Our target is the BAH domain of the Drosophila melanogaster histone-lysine N-methyltransferase ash1: KVLPTKKHTYETIGAIDYQECDIFRVEHLWKNELGKRFIFGHHFLRPHETFHEPSRRFYPNEVVRVSLYEVVPIELVIGRCWVLDRTTFCKGRPMECNDEDHCYICELRVDKTARFFSKAK

Our starting binder is a nanobody of 119 residues: EVQLVESGGGLVQPGGSLTLSCAASGFTSSDYIVAWYRQAPGKKRELVAGISEDGFTYYMDSVKGRFTISRDNAKNSVYLQMNSLRAEDTAVYYCATPEDDDFDEFNVWGQGTLVTVSS

Predicted starting complex, target first:
Amino acid sequence: KVLPTKKHTYETIGAIDYQECDIFRVEHLWKNELGKRFIFGHHFLRPHETFHEPSRRFYPNEVVRVSLYEVVPIELVIGRCWVLDRTTFCKGRPMECNDEDHCYICELRVDKTARFFSKAK
Amino acid sequence: EVQLVESGGGLVQPGGSLTLSCAASGFTSSDYIVAWYRQAPGKKRELVAGISEDGFTYYMDSVKGRFTISRDNAKNSVYLQMNSLRAEDTAVYYCATPEDDDFDEFNVWGQGTLVTVSS
């Protein structure tokens, strides 16, 4: 059973430590016959997970978009976050954006080898 | 319709230099990505170098320091300067760009230009 969503929803998944958790954009959500819930979407990478030039500087909370798609059981989701472009981040974000609701900046994307960068759309 | 045309291939001796050009047409802006790929006989096509619309560059390890990719947006052209050429650089070189802005799916290709490095 599929519960599709049209709104972009960004979730942290993995460990509770925000420095080690994965940042994931949810594109679809559904439930199977047994009631187990799944999400489908793609990852973001943290700058240290890429092969960027050593001289390249990133914002402290910057992440990089990558087209690494995965189906994940919803039980691995540990929290909600926001991934914003720089303009939206600078103009305003939810008043309740805090450590539990991480806000990230995404300006760039990288290919699946994490080496070739371009602007994010 | 987006089209890419390579030029500048030829025969060169080891240690020599060659400049490849990729002329792009059909773009409505200079906001496009170009990569150079090469394919030697009997081998898979491999990504050599790339340049993003905002000037990020990529080079495969074996060409770092020898090849330089650049772009001239006024001429809608991308160049690959190849220095210190080796026999292993012999291949047909292609420029390519992603049609649907899918960064991992380069699907518009030129016809290729042959580079032969031989004494």

The site centers on the target's L108 to K119, a stretch that runs from a strand through a loop into another strand. From the binder's CDR2, F56 lies against target R56, L108 and F117, Y58 meets target R115 and F116, and residues 52 to 54 sit by target S118 and K119. From CDR3, D101, F103 and D104 cover target R109 to K112, and from CDR1, I33 touches target F116. Numbering is sequential along each chain and follows no antibody scheme.

All the structures and binding outcomes here are computed predictions, not measurements. We compare each mutant with the baseline, meaning the best design so far.

We begin in CDR2 with S52→D, and the calculation is indifferent. The serine rests against target S118, and the aspartate hydrogen-bonds to it. The pose shifts, bringing binder A35 and L47 onto target F116, while binder E53, D54 and F56 lose contacts with target S118, K119 and R56, respectively. These changes may cancel out, and we keep the serine.

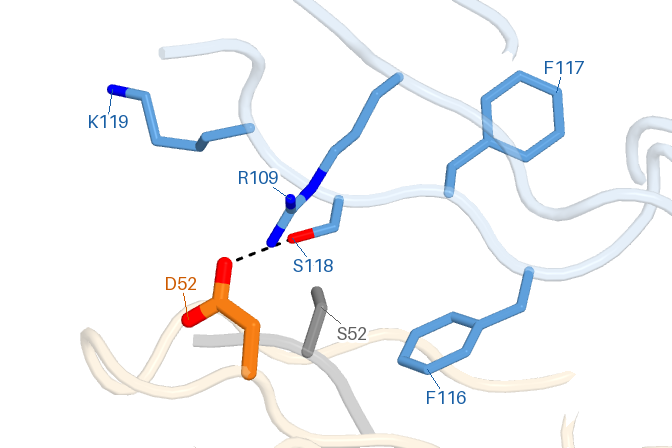
S52→D is shown with the old side chain in gray, the new one in orange, and target R109 and F116 to K119 in blue. In every panel, a dashed line is a polar contact in that particular model; the text counts only contacts that most of the models share.

At the same position, S52→I is a predicted loss. Where serine had a defined place against target S118, the nanobody now has no reliable placement. A bulky, branched side chain may not fit here, though we have no trustworthy contacts to confirm it.

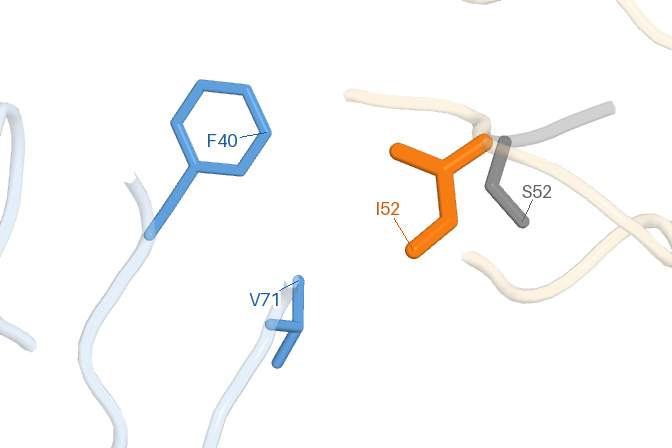
S52→I appears with target F40 and V71, the old binder overlaid on the new pose.

The swap F56→N, also in CDR2, is disfavored by the calculation. The phenylalanine lies against target R56, L108 and F117, whereas the mutant's pose is uncertain. A small polar amide is probably a poor substitute for a ring on this largely nonpolar patch.

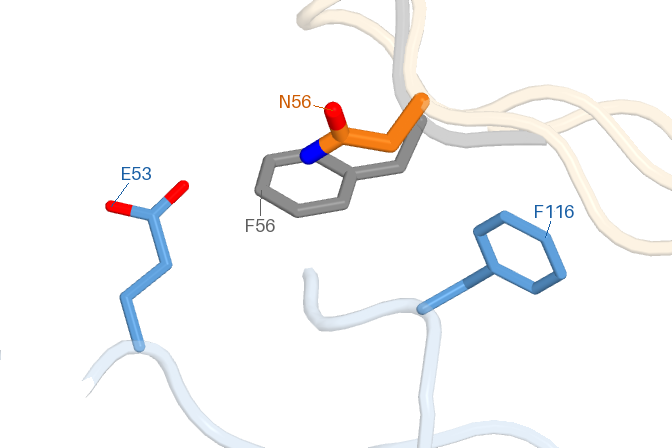
F56→N is drawn with target E53 and F116, the old binder overlaid on the new pose.

In CDR3, D104→Q gives a predicted loss. The aspartate sits close to the like charge of target D111, but it also fits against that residue and target K112, and hydrogen-bonds to the K112 backbone. With glutamine, no dependable pose emerges. Perhaps the short acid's fit is worth more than relief from the repulsion.

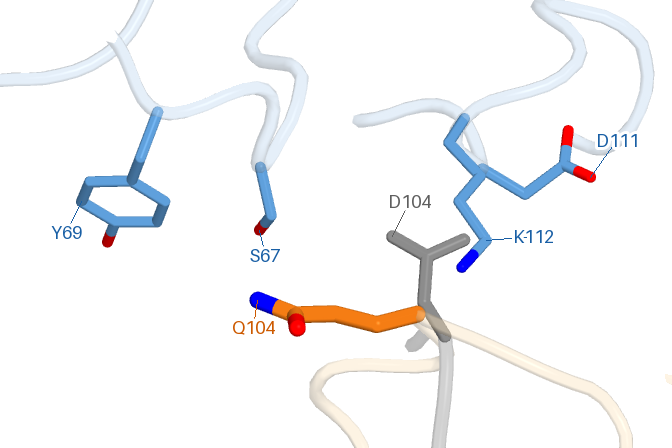
D104→Q is shown with target S67, Y69, D111 and K112.

The calculation disfavors D101→W, a nearby CDR3 swap. The aspartate holds target R109 through a salt bridge and a backbone hydrogen bond, and the mutant cannot be placed with confidence. Tryptophan removes the charge and adds considerable bulk, and either could be responsible.

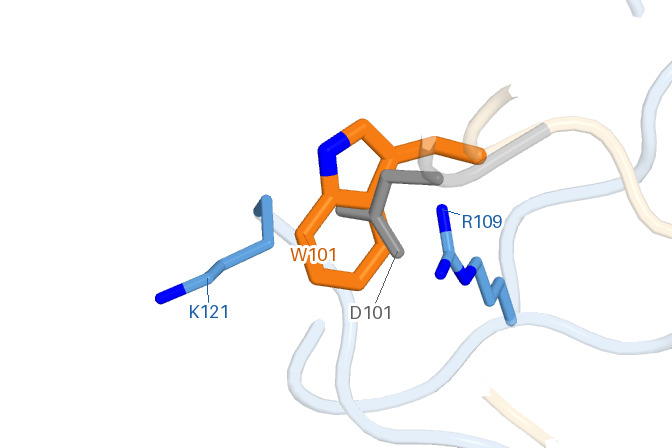
D101→W is shown with target R109 and K121.

Between those positions, F103→D comes out as a predicted loss. The phenylalanine spans target R109 to D111 and F116 to S118, while aspartate leaves the pose unresolved. A likely difficulty is that it replaces nonpolar packing with a negative charge next to target D111.

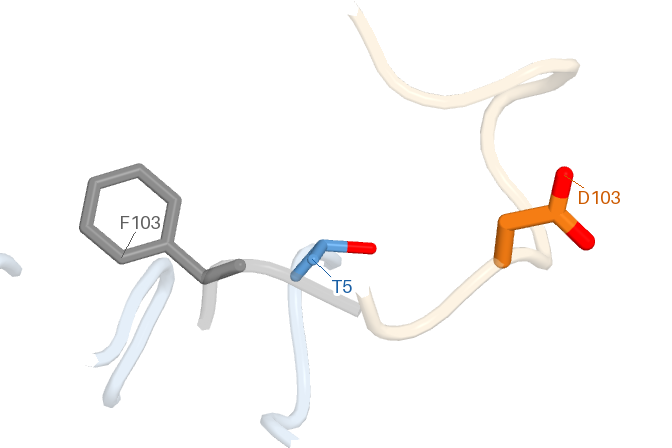
F103→D appears with target T5, the old binder overlaid on the new pose.

At that same position, F103→I is a large predicted gain. Isoleucine keeps the ring's contacts with target R109, D111 and F116 and gives up those with V110, F117 and S118. Elsewhere, binder E53 now touches target K119. The contacts alone don't explain so large a gain, although a smaller hydrophobic side chain may seat more comfortably. This mutant becomes the baseline.

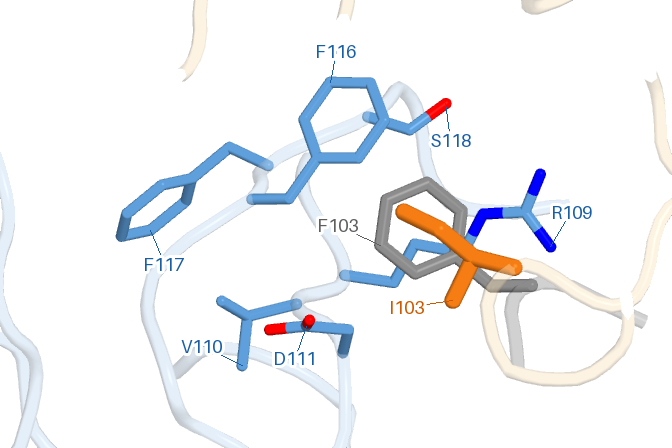
F103→I is shown with target R109 to D111 and F116 to S118.

On that background, D101→Y is strongly disfavored by the calculation. The salt bridge and backbone hydrogen bond to target R109 disappear, and the nanobody adopts a different pose, with the tyrosine against target K7, H8, T9, V26 and E27. It makes hydrogen bonds there, but new contacts need not mean a better design. Both aromatic swaps at 101 suggest that the pairing with R109 helps anchor the original pose.

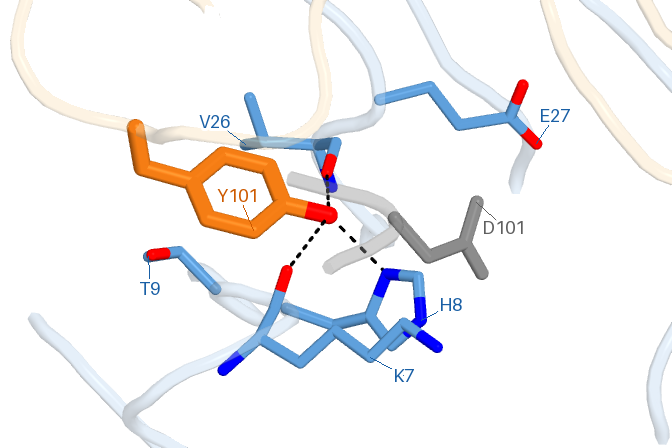
D101→Y appears with target K7, H8, T9, V26 and E27, the old binder overlaid on the new pose.

Back in CDR2, D54→G is favored by the calculation. The aspartate leaned on target K119, whereas the glycine makes a backbone hydrogen bond to target R56. As the pose shifts, binder A35 and L47 reach target F116, and binder S52 trades its contact with target S118 for a hydrogen bond to the backbone of target F117. Binder Y58 and I103 come away from F116. Glycine's flexibility plausibly lets the loop settle more snugly, and we carry it forward.

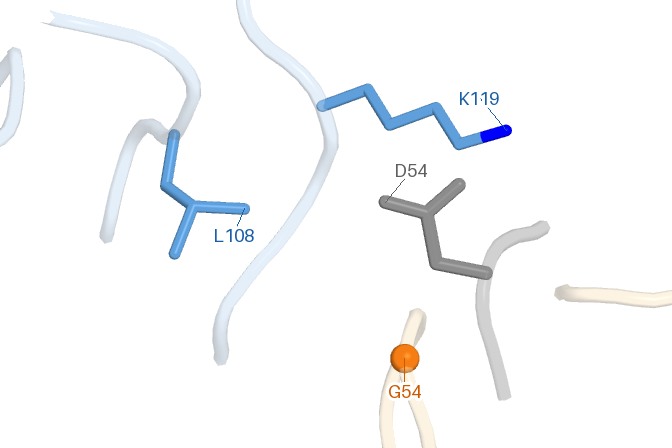
D54→G is shown with target L108 and K119.

Reversing a CDR3 charge with D104→R produces a large predicted loss. We might expect arginine to pair with target D111, but the aspartate's contacts with D111 and K112 vanish. In a different pose, the arginine forms a salt bridge with target E27 and lies near the like charge of target R25. Taken with the glutamine result, this suggests that longer side chains do not reproduce aspartate's fit.

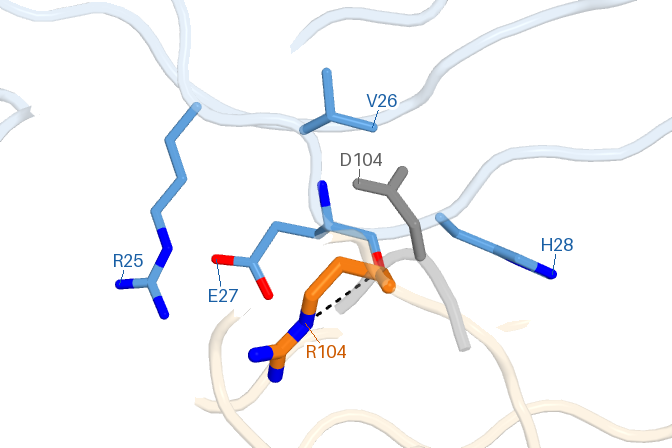
D104→R appears with target R25 to H28, the old binder overlaid on the new pose.

With Y58→W in CDR2, we get a large predicted loss. In the current baseline, the tyrosine rests on target F51 and R115 and hydrogen-bonds to R115. The mutant has no reliable pose, so we can only infer that the larger ring or the missing hydroxyl is to blame.

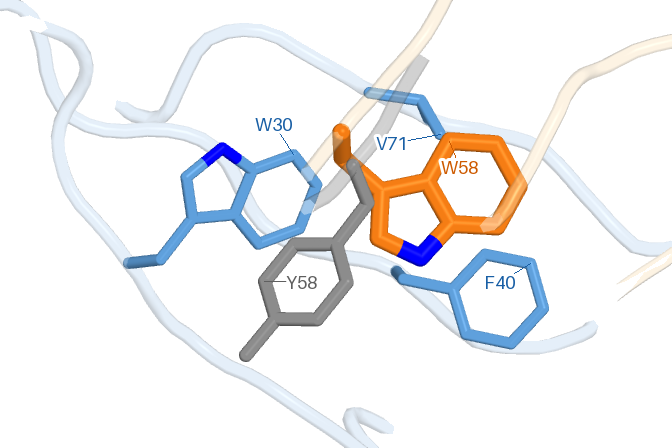
Y58→W appears with target W30, F40 and V71, the old binder overlaid on the new pose.

The CDR2 swap G50→Y is heavily disfavored by the calculation. The glycine only grazes target F116, and with tyrosine the nanobody's placement becomes uncertain. What looks like spare room may be the space that F116 needs to reach binder I33, A35 and L47.

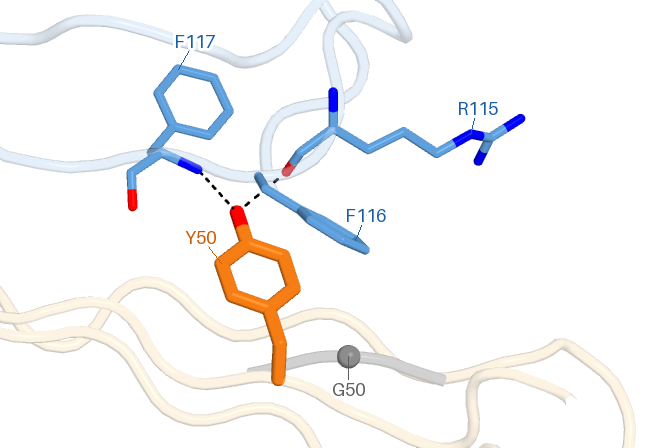
G50→Y is shown with target R115, F116 and F117.

Further along the loop, G55→D brings a slight predicted gain. Both residues make a backbone hydrogen bond to target R56, so the contacts offer no clear explanation. A negative charge near that arginine might help, but no salt bridge appears. The aspartate joins I103 and G54 in the baseline.

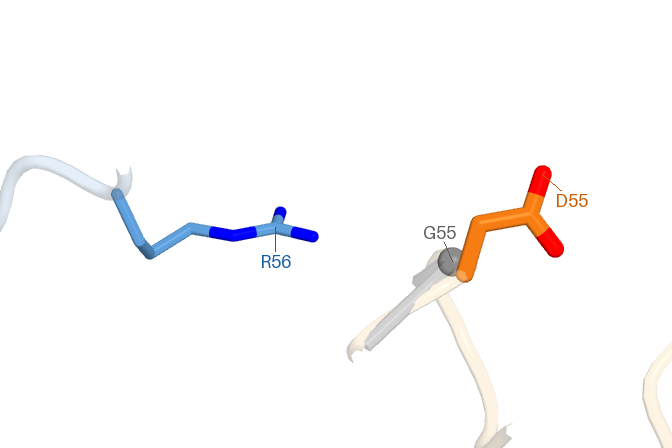
G55→D is shown with target R56.

Now Y58→W returns on this updated baseline, and the calculation strongly disfavors it. This time there is a pose to inspect: tryptophan still lies on target F51 and R115, but lacks tyrosine's hydrogen bond to R115. Binder E53 and D55 also lose their backbone hydrogen bonds to target F117 and R56, and binder D101 loses its salt bridge to target R109. Preserving aromatic packing is apparently not enough.

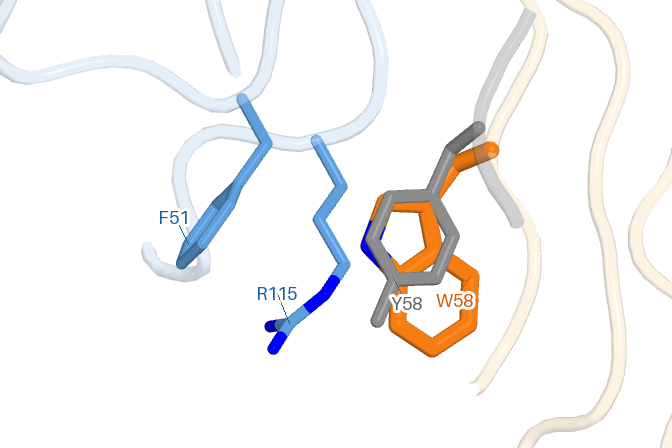
Y58→W is shown with target F51 and R115.

Adding a methyl group through S52→T results in a large predicted loss. The serine now nestles against target F116 and F117 and hydrogen-bonds to the F117 backbone. Threonine keeps a hydroxyl, yet yields no dependable pose. Like isoleucine, it branches close to the backbone, which this spot may be too tight to accept; unbranched aspartate was tolerated in the starting design.

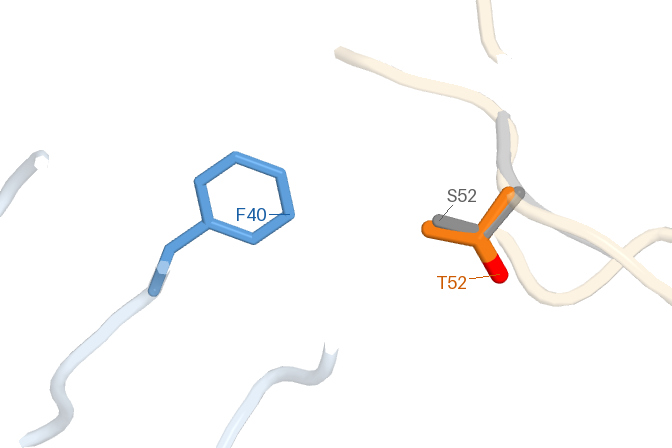
S52→T appears with target F40, the old binder overlaid on the new pose.

Adding a hydroxyl through F56→Y is disfavored by the calculation. The ring stays on target R56, L108 and F117, but loses target H52 and F58, which phenylalanine reaches in this baseline. Binder D101 picks up a contact with target K121. As with asparagine, the likely lesson is that the patch around binder position 56 prefers a wholly nonpolar side chain.

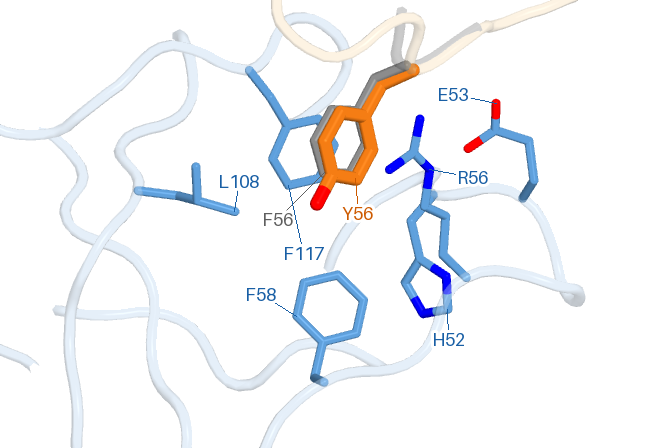
F56→Y is shown with target H52, E53, R56, F58, L108 and F117.

For E53→H in the binder's CDR2, the prediction is essentially unchanged. Histidine preserves the backbone-to-backbone hydrogen bond with target F117 and touches target L108, S118 and K119, but lacks glutamate's hydrogen bond to S118. Also lost are binder T57's backbone hydrogen bond to the target's own E53 and binder D101's salt bridge to target R109. The added packing may offset these losses, and the baseline keeps its glutamate.

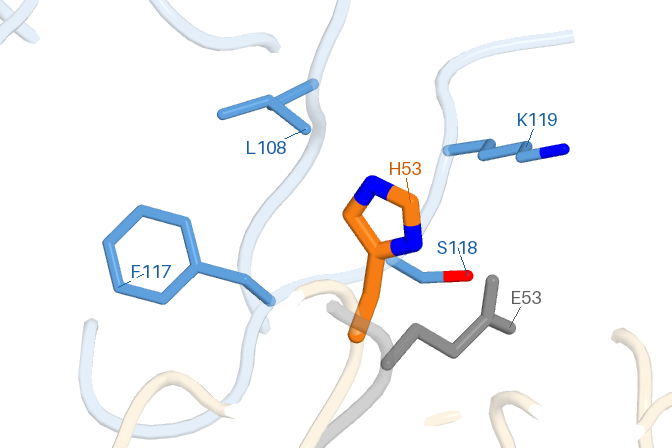
E53→H is shown with target L108, F117, S118 and K119.

In the same loop, D55→Q is neither favored nor disfavored by the calculation. The backbone hydrogen bond to target R56 persists, and binder E53 gains a salt bridge with target K119. Since a neutral side chain does about as well, negative charge at 55 seems unnecessary. The aspartate stays.

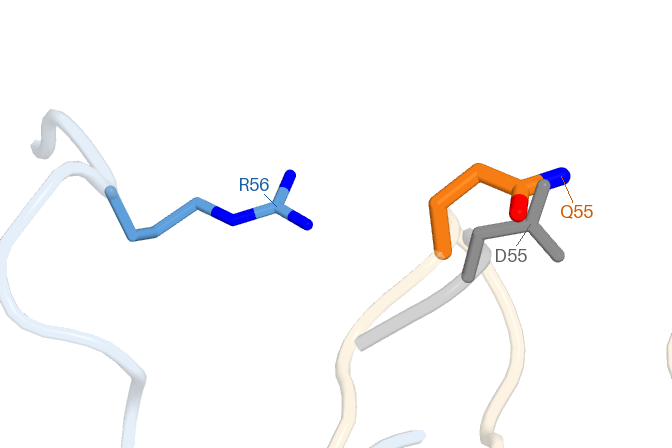
D55→Q is shown with target R56.

That leaves us with the best design, carrying F103→I, D54→G and G55→D: EVQLVESGGGLVQPGGSLTLSCAASGFTSSDYIVAWYRQAPGKKRELVAGISEGDFTYYMDSVKGRFTISRDNAKNSVYLQMNSLRAEDTAVYYCATPEDDDIDEFNVWGQGTLVTVSS

It represents a large predicted gain over the start, and its modelled interface is of moderate confidence.

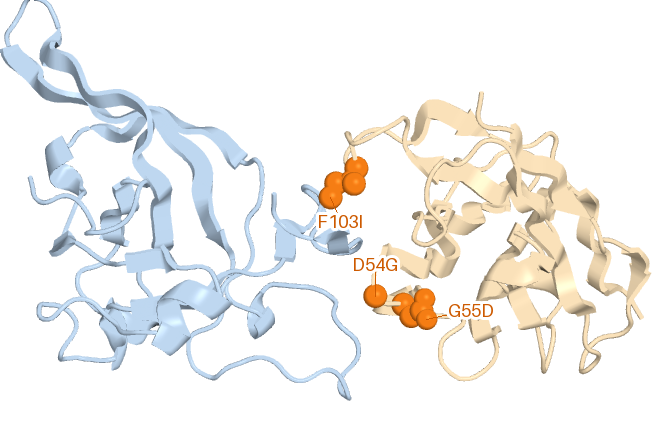
The whole final complex has the target in pale blue, the binder in pale orange, and the side chains that differ from the start as orange spheres.

So what does this target want from a binder? In CDR2, the predictions favor a small, unbranched serine at 52 against the backbone of target F117, phenylalanine at 56 on the patch around target F58, L108 and F117, and tyrosine at 58, hydrogen-bonded to target R115. They prefer glycine to aspartate at 54. Binder positions 53 and 55 look more forgiving, perhaps because their backbone hydrogen bonds survive a change of side chain. Binder I33, A35, L47 and F106 form a nonpolar seat for target F116, though no swap tests them.

In CDR3, the predictions favor a compact hydrophobic residue, isoleucine, at 103, flanked by aspartates at 101 for target R109 and at 104 for the backbone of target K112. They argue against bulk at binder position 50, branching at 52, polar groups at 56, tryptophan at 58, aromatics at 101, an acid at 103, and glutamine or arginine at 104. None of the swaps to a larger aromatic ring is favored, and the clearest predicted gains come from making a side chain smaller while leaving the anchors around it in place.